Nanobody binders to a Penicillium short-chain dehydrogenase/reductase

The starting design was a 115-residue nanobody (VHH), set against a short-chain dehydrogenase/reductase (SDR) from Penicillium with CDR3 making many of its contacts. All structures and outcomes here were computed, and none was confirmed by experiment.

Target: MTPTIASVTGANRGLGFGLLKLLMAKPNYAVVAAVRDPAHPTAKDLSQLSTGEGSRIIAINKGDDHVGNAVTNAGIAKVYALVKDFKRANALENIEVNILSVVFLDQATRPLLGKSISKPVYSIIGSRAGGLGCQPPVPSAAYGASKSILPWYGVRNNSEDKWLNTFVLDSGWVQTDMGNGVAKRWGLESAPDTVDKSTSGMVDLIVNGTKQQYGGKVILNSGKVQEW

Starting design: QVQLQESGGGLVQAGGSLRLSCAVSGIIDDDYMVYWYRQAPGKQRELVAIIFYNGGTAYADSAKGRFTISRDNTKNTVYLQMDNLKPEDTAVYYCNAFDGRRTYWGQGTQVTVSS

Modelled complex:
């Protein structure tokens, strides 16, 4: 059986690993993962994931760690300022990590995605913070602005590439190190959604969602299509 | 059209209690989350409590142990029970809802706690 090829980008490290784990457990999937060095021990951990029948990981050498750094290096104070208070350096950092990395990962994975016999998926992890009509009521000026362009790219990429199903996923507010750190800065004990709940929901959308249904849209992990 | 209507504010003596209500209309399914915020004059708006899609709740440190957020799906209303009120709790209280598609704000209700 020929695999369906999917790529997911924009996820933080814990969320990204959870998504890969669940997708790899599905039969007949080839999941494209970007790594800095395919020979590095971290890449070996990816290759040891339990896989469904006919499924595999396709590692590509990105040559930089912008996506990985975005997940692991984002400081809450750097990303959660009021508009009047955010700094040029934070804005530039968020642009590099959250916008440019998504576009260039799409370019890098395109040759592999084009080999899928079933309609391939390019899924972008967005954020409610980037929505125009659904923003959470918390300061997020640098981060939110950088995430607001992703729905635009999702629409354009989906329209330009009839052969590719491109959509943006909203993970919700997840109990990762970053999500819980944000929660604690706002006086909450933890983020509301578990990694398992969020990743299960998003994997269902990746596996079962069609271009007609989800292409060019922003979808919450529950399946609700967001207005942006 | 979705509307949020807060009620239950008023004047109360320190140590007293109030229950705020956020009546939610126009959301087709009951799958929404609600934030309670408050803002005192000249202060930044601060989060007080959240109730999530699944009924789970979270509280700011200033609210823990004194405030309880709850939801009655039969009335499409979210409550904030505020006990042992202090003058520092004086503010306009707002509800904010997210139904998975967009965000909605209520108009606010004034809570005043006298010493």
């Amino acid at each position: 059986m020929t695999p369906t090829i999917a790529s997911v980008t924009g996820a933080n490290r814990g969320l990204g690993f959870g998504l890969l784990k669940l997708l790899m457990a599905k039969p007949n999937y080839a999941v494209v993962a970007a790594v800095r060095d395919p020979a590095h021990p971290t890449a070996k951990d990816l290759s040891q994931l339990s896989t469904g029948e006919g499924s595999r990981i396709i590692a590509i050498n990105k040559g930089d760690d912008h996506v990985g750094n975005a997940v692991t290096n984002a400081g809450i104070a750097k990303v959660y300022a009021l508009v009047k208070d955010f700094k040029r350096a934070n804005a530039l950092e968020n642009i590099e990590v959250n916008i440019l990395s998504v576009v260039f990962l799409d370019q890098a994975t395109r040759p592999l995605l084009g080999k899928s016999i079933s309609k391939p998926v390019y899924s972008i992890i967005g954020s409610r913070a980037g929505g125009l009509g659904c923003q959470p009521p918390v300061p997020s000026a640098a981060y939110g602005a950088s995430k607001s362009i992703l729905p635009w790219y999702g629409v354009r990429n989906n329209s330009e590439d009839k052969w590719l199903n491109t959509f943006v996923l909203d993970s919700g507010w997840v109990q990762t190190d970053m999500g819980n750190g944000v929660a604690k800065r706002w006086g909450l004990e933890s983020a509301p959604d578990t990694v398992d709940k969020s990743t299960s929901g998003m994997v269902d959308l990746i596996v079962n969602g069609t271009k007609q249904q989800y292409g060019g849209k922003v979808i919450l992990n529950s399946g609700k299509v967001q207005e942006w | 059209q979705v509307q949020l209507q807060e009620s239950g504010g008023g004047l109360v003596q320190a140590g007293g209690s109030l229950r705020l209500s956020c009546a939610v209309s126009g959301i087709i399914d009951d799958d929404y989350m609600v934030y309670w915020y408050r803002q005192a004059p000249g202060k930044q708006r601060e989060l007080v409590a959240i109730i999530f899609y699944n009924g789970g709740t979270a509280y700011a440190d200033s609210a823990k142990g004194r405030f309880t957020i709850s939801r009655d799906n039969t009335k499409n209303t979210v409550y904030l029970q505020m006990d042992n009120l202090k003058p520092e709790d004086t503010a306009v209280y707002y509800c904010n809802a997210f139904d998975g598609r967009r965000t909605y704000w209520g108009q606010g209700t004034q809570v005043t706690v006298s010493s």

Residues are numbered sequentially along each chain, not by an antibody scheme. In CDR3, Phe98 lay against the target's Arg128 and Cys134, and Arg101 and Arg102 formed salt bridges with its Glu227. The target's Lys224 was held by a salt bridge from Asp31 and a backbone hydrogen bond with Asp99. The binder's Tyr35 hydrogen-bonded to the target's Arg128 and, with Tyr37 and Trp105, surrounded its Pro137. In CDR2, Phe52 and Ala58 rested on the target's Pro192 and Leu188, respectively.

Each candidate was made by editing the reference, meaning the best design up to that point, and was compared with it. Edited positions are always the binder's.

Candidate 1. When aspartate 29 to glutamate, tyrosine 59 to isoleucine and phenylalanine 98 to tyrosine were modeled together, the predicted complex was destabilized. Asp29 and Tyr59 had only grazed the target, whereas Phe98 had sat against its Arg128 and Cys134. The added hydroxyl may have been hard to accommodate there, but the candidate could not be placed reliably and no single edit could be blamed. The starting design remained the reference.

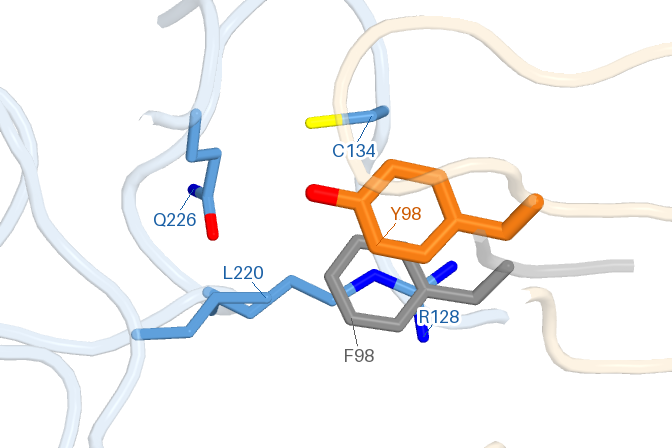
Phenylalanine 98 to tyrosine near the target's Arg128 and Cys134, with the old side chain in gray, the new one in orange and target residues in blue. Here and below, any dashes link polar atoms that lie close in one sampled model; a bond that most other predictions lack is treated as absent in the text.

Candidate 2. With phenylalanine 52 to threonine, phenylalanine 98 to isoleucine and arginine 101 to phenylalanine, predicted binding improved. The nanobody shifted on the target. Thr52 kept the contact with the target's Pro192 and added a hydrogen bond to Asp193, which a phenyl ring cannot offer, while Ile98 made only light contact with Arg128 and Cys134. Phe101 gave up the arginine's salt bridge and backbone bond to the target's Glu227, but lay across Gly131, Gly133, Glu227 and Trp228 and bonded to the backbone of Cys134. Glycines leave the main chain exposed, which can suit a flat ring.

In the new pose, Ile50 reached the target's Trp173 and Pro192, and Tyr53 its Leu220, while the hydrogen bonds from Tyr35 and Asp99 were lost. The gain could not be divided among the edits, and all three were carried forward.

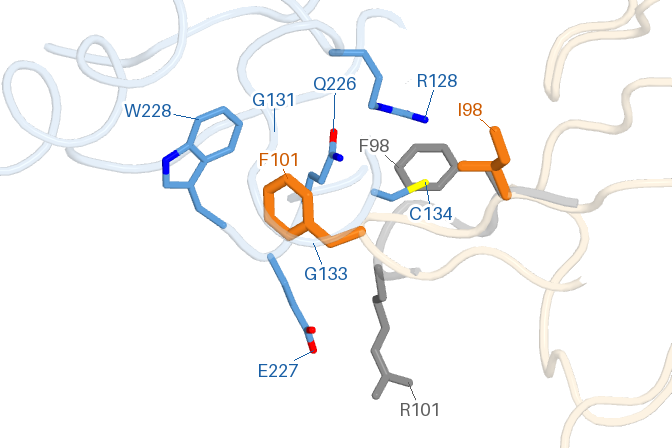
Arginine 101 to phenylalanine and phenylalanine 98 to isoleucine, with the old binder laid onto the new pose, near the target's Arg128, Gly131, Cys134, Glu227 and Trp228.

Candidate 3. The combined effect of tyrosine 53 to serine, glycine 56 to arginine and phenylalanine 101 to threonine was a large drop in predicted engagement. No dependable binding mode emerged. The edits removed two rings, one from the target's Leu220 and Ser222 and one from the patch around its Gly131 and Trp228. They also put a long, charged side chain where glycine had skirted the target's Pro192 and Asp193. Any of these could have contributed, and none was kept.

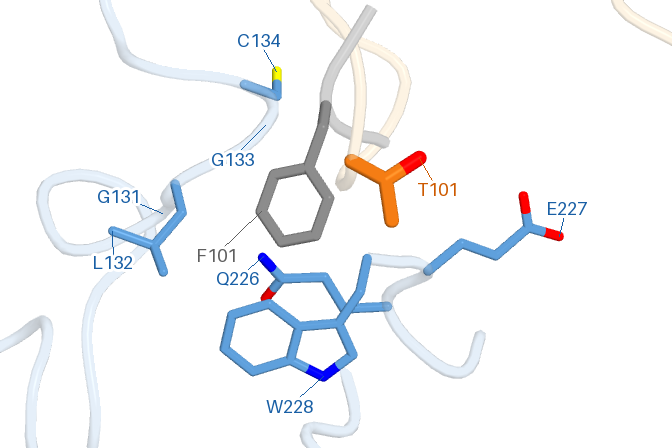
Phenylalanine 101 to threonine beside the target's Gly131, Gly133, Glu227 and Trp228.

Candidate 4. Modeling of glycine 100 to phenylalanine placed it about level with the reference. Glycine had been in marginal contact with the target. Phe100 met the target's Leu220 and Gln226 and formed a backbone bond with Cys134. Elsewhere, Tyr35 gained the target's Trp186, but Ile50 lost its Pro192. The gains and the loss may have offset each other, and glycine was retained.

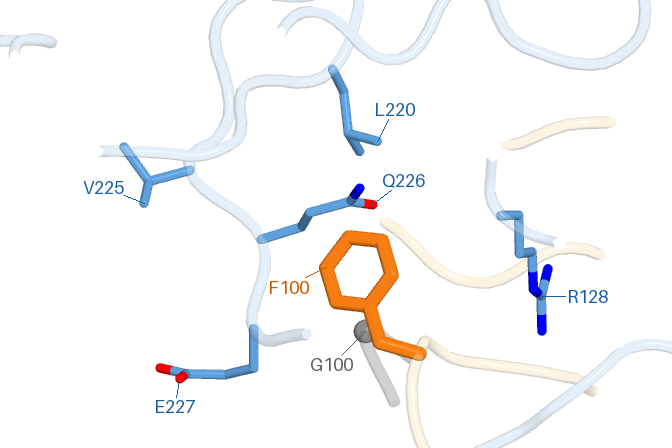
Glycine 100 to phenylalanine near the target's Arg128, Leu220 and Gln226.

Candidate 5. When asparagine 54 to alanine was modeled, the complex was predicted to be less stable. The backbone hydrogen bond to the target's Lys197 survived, but the side chain no longer lay against that lysine. New contacts from Tyr35 to the target's Trp186 and from Ile50 to its Leu188 did not make up the difference. A methyl group was probably too short here, and the edit was dropped.

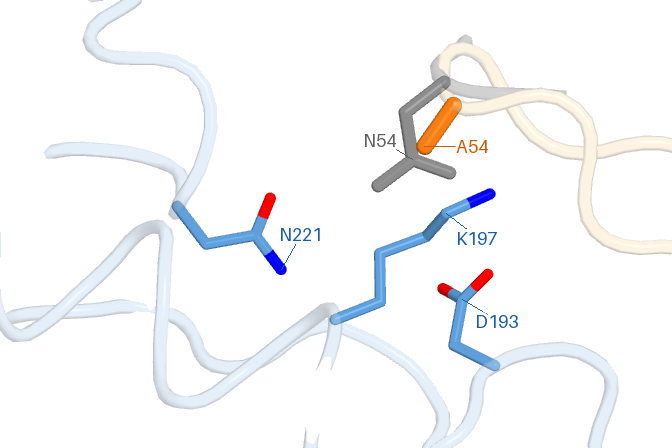
Asparagine 54 to alanine near the target's Asp193, Lys197 and Asn221.

Candidate 6. Under asparagine 54 to leucine, binding was predicted to improve. Leu54 kept the backbone bond and fitted against both Lys197 and Asp193 of the target. Nearby, Thr52 settled more closely on the target's Asp193, and Asp31 and Tyr53 gained hydrogen bonds to its Ser222 and Asn221, respectively. Together with the alanine result, this suggested that the position rewarded bulk and did not need an amide. Lysine has a long hydrocarbon stem that leucine can cover. This candidate became the reference.

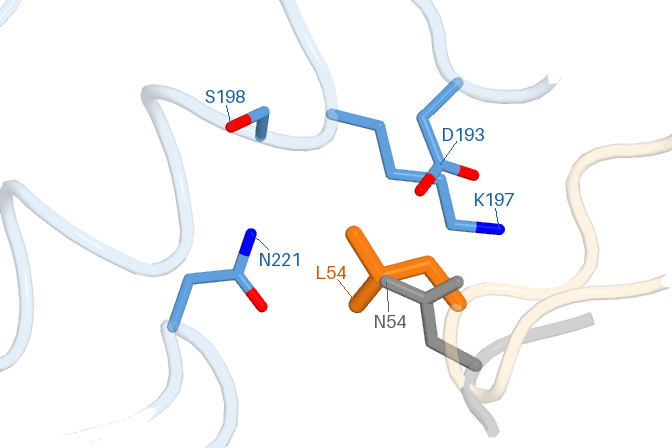
Asparagine 54 to leucine near the target's Asp193, Lys197, Ser198 and Asn221.

Candidate 7. Aspartate 31 to asparagine left predicted engagement comparable to the reference. Asn31 preserved the hydrogen bond to the target's Ser222 and the contact with Lys224, and also reached Leu220, while Ile98 lost the target's Arg128. An amide can hydrogen-bond much as a carboxylate does, so the charge appeared dispensable in this pose. Aspartate stayed.

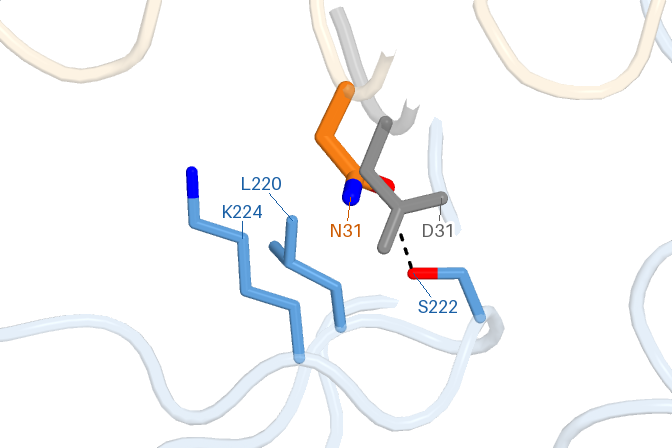
Aspartate 31 to asparagine beside the target's Leu220, Ser222 and Lys224.

Candidate 8. The prediction for isoleucine 50 to histidine put it below the reference. Histidine touched the same target residues, Trp173 and Pro192, but a polar ring was probably a poorer match for these largely nonpolar surfaces. Met33 gained the target's Arg128, while in CDR3 Ile98 lost that arginine and Thr103 lost the target's Cys134. The edit was not kept.

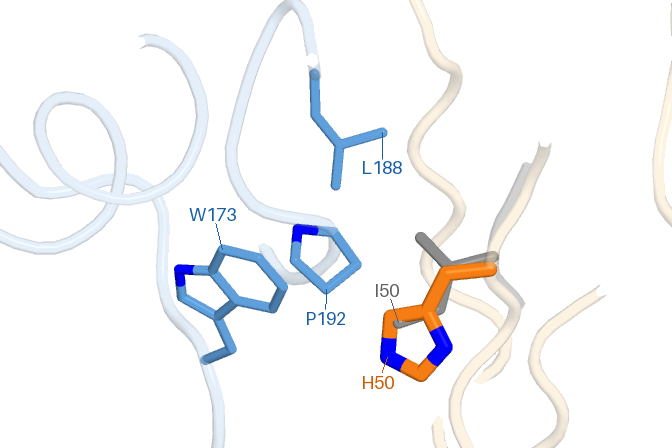
Isoleucine 50 to histidine among the target's Trp173, Leu188 and Pro192.

Candidate 9. When leucine 54 to threonine, glycine 56 to arginine and tyrosine 59 to arginine were modeled together, the predicted complex was strongly destabilized. Its arrangement was too uncertain to read contacts from. In the reference, Leu54 had covered the target's Asp193 and Lys197, and Gly56 and Tyr59 had made backbone bonds to its Asp193 and Glu189. Arginine 56 was shared with candidate 3 and may have crowded this close approach, but it was never tested alone. The reference was unchanged.

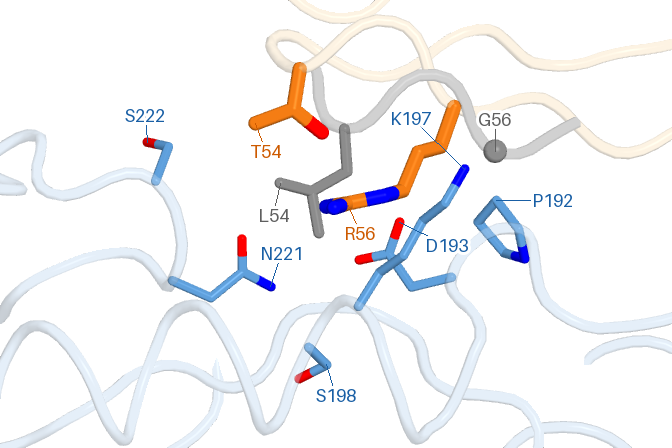
Glycine 56 to arginine and leucine 54 to threonine near the target's Pro192, Asp193 and Lys197.

Candidate 10. With aspartate 31 to glutamate, predicted binding was essentially preserved. The longer side chain still hydrogen-bonded to the target's Ser222 and met Lys224, with some added contact against the serine. The site seemed to tolerate an extra methylene without benefiting from it, and the edit was not adopted.

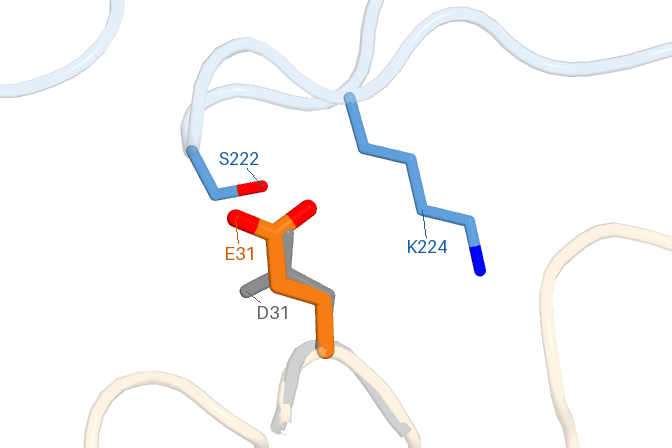
Aspartate 31 to glutamate beside the target's Ser222 and Lys224.

Candidate 11. The effect of threonine 57 to glycine was a reduction in predicted engagement. Thr57 had formed a backbone-to-backbone hydrogen bond with the target's Pro192, whereas glycine only brushed that residue. Ile98 also lost the target's Arg128. Branched threonine favors an extended backbone, so flexible glycine may have failed to hold the main chain in its bonding position. Threonine was retained.

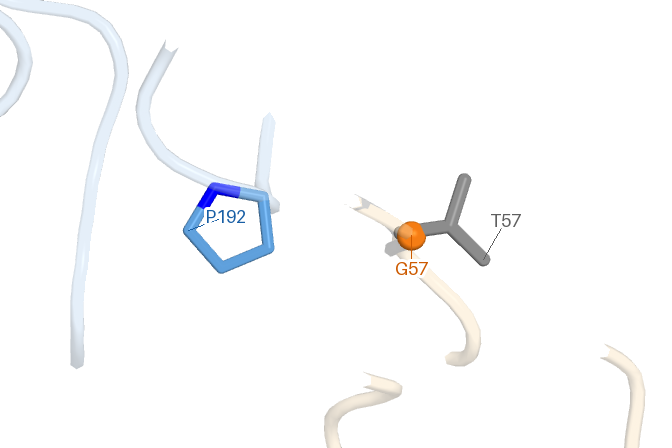
Threonine 57 to glycine next to the target's Pro192.

Candidate 12. Modeling placed tyrosine 59 to aspartate roughly level with the reference. The bond to the target's Glu189 ran between backbones and survived the loss of the ring. Asp61 gained a backbone bond to the target's Gly187 and contact with Glu189. In exchange, Lys64 lost its salt bridge to that glutamate and Tyr53 its hydrogen bond to the target's Asn221. Position 59 appeared to contribute mainly through its main chain, and tyrosine stayed.

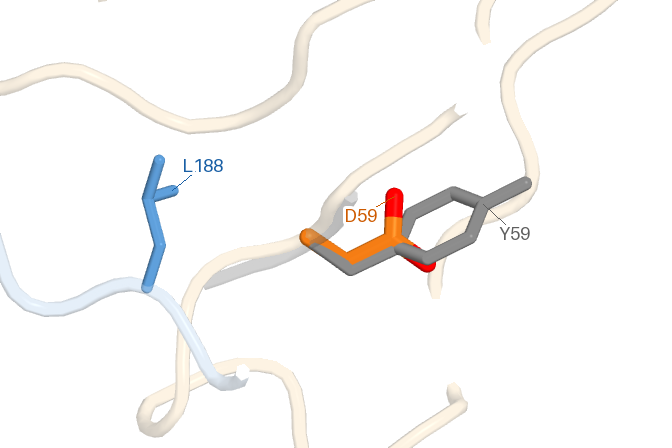
Tyrosine 59 to aspartate near the target's Leu188.

Candidate 13. When alanine 58 to glycine was modeled, the predicted complex was weakened. Alanine had rested on the target's Pro192, and glycine made only glancing contact with Leu188, Ser190 and Pro192. Farther away, Asp29, Tyr53 and Ile98 lost their respective contacts with the target's Lys224, Asn221 and Arg128. The single methyl group may have helped seat the whole nanobody, and alanine was kept.

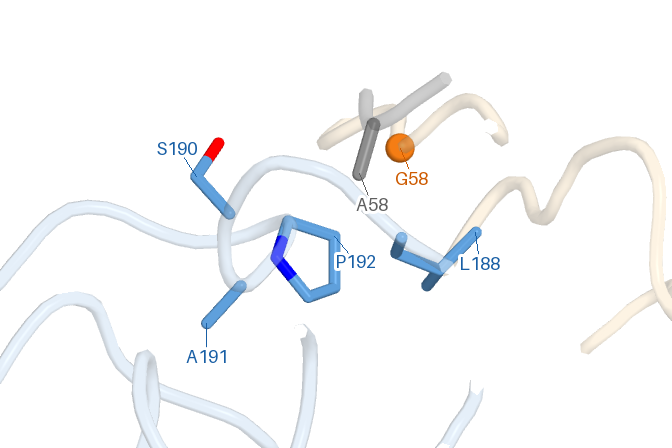
Alanine 58 to glycine beside the target's Leu188, Ser190, Ala191 and Pro192.

Candidate 14. Under tyrosine 53 to histidine, predicted binding improved. His53 kept the contact with the target's Leu220 and the hydrogen bond to Asn221, but no longer leaned on Ser222. Asp31 gained the target's Leu220, and Phe101 its Val218. The smaller ring may have let the other loops settle closer while still supplying a hydrogen-bonding group. This candidate became the reference.

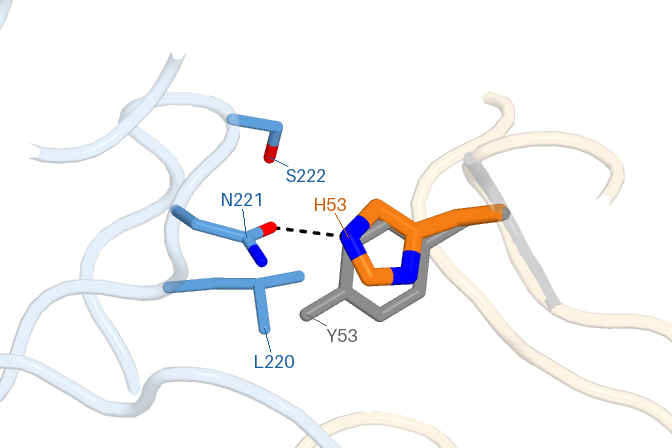
Tyrosine 53 to histidine beside the target's Leu220, Asn221 and Ser222.

Candidate 15. Aspartate 31 to asparagine, now alongside His53, gave predicted engagement comparable to the reference. Both side chains touched the target's Leu220 and Lys224 and hydrogen-bonded to Ser222, although Phe101 lost contact with the target's Glu227. The charge again seemed to matter little, and aspartate stayed.

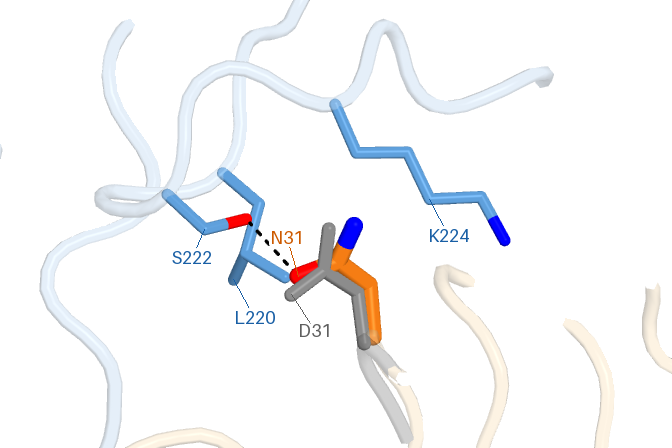
Aspartate 31 to asparagine in the His53 background, near the target's Leu220, Ser222 and Lys224.

Candidate 16. The prediction for isoleucine 27 to leucine, threonine 52 to valine and phenylalanine 101 to isoleucine put the set far below the reference. Neither residue at position 27 made a lasting contact. Valine, shaped like threonine but lacking its hydroxyl, kept the target's Pro192 and lost Asp193. Ile101 touched the target's Gly133, Glu227 and Trp228, but lost Arg128, Gly131, Val218 and the backbone bond with Cys134. Contacts around the target's Leu220 to Lys224 were also reshuffled, and His53 lost its bond to Asn221. The missing hydroxyl and ring were both plausible causes, but were not separated. None of the edits was kept.

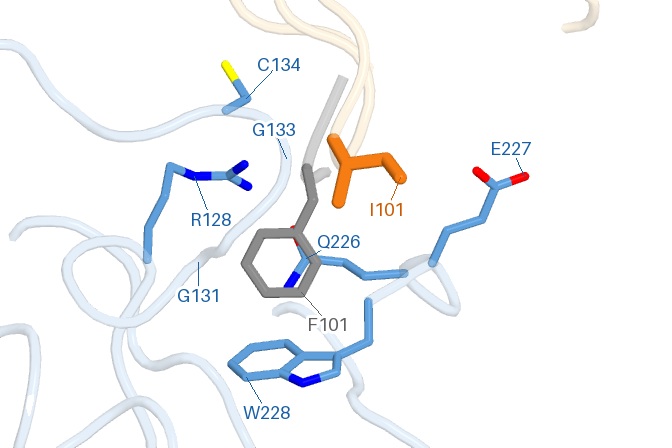
Phenylalanine 101 to isoleucine near the target's Arg128, Gly131, Gly133, Cys134, Glu227 and Trp228.

The best design overall was candidate 14, which carried Thr52, His53, Leu54, Ile98 and Phe101. It was predicted to bind far better than the starting design, and its interface was modeled with confidence.

Final design: QVQLQESGGGLVQAGGSLRLSCAVSGIIDDDYMVYWYRQAPGKQRELVAIITHLGGTAYADSAKGRFTISRDNTKNTVYLQMDNLKPEDTAVYYCNAIDGFRTYWGQGTQVTVSS

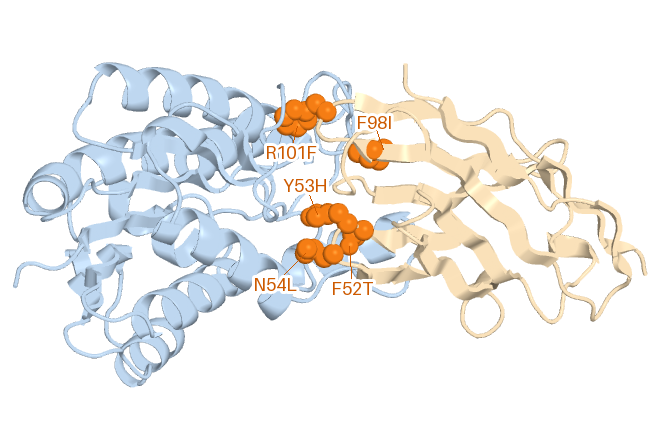
The whole final complex, with the target in pale blue, the binder in pale orange and the side chains that differ from the start as orange spheres.

For this target, the predictions favored a CDR2 fitted closely along the loop from Glu189 to Asp193, with the binder's Gly56, Thr57 and Tyr59 bonding through their backbones. The preferred side chains were nonpolar isoleucine at 50 against the target's Trp173 and Pro192, histidine at 53 by its Leu220 and Asn221, leucine at 54 over its Lys197, and alanine at 58 on its Pro192. A hydroxyl at 52 for the target's Asp193 and an aromatic ring at 101 between its Gly131 and Trp228 also appeared favorable, as did isoleucine at 98, though these were only tested in combinations.

The models were more permissive at binder position 31, where aspartate, asparagine and glutamate all bonded to the target's Ser222, and they tolerated aspartate at 59 and phenylalanine at 100. They disfavored histidine at 50, alanine at 54 and glycine at 57 or 58. With less certainty, they also argued against arginine at 56 and against removing the hydroxyl at 52 or the ring at 101.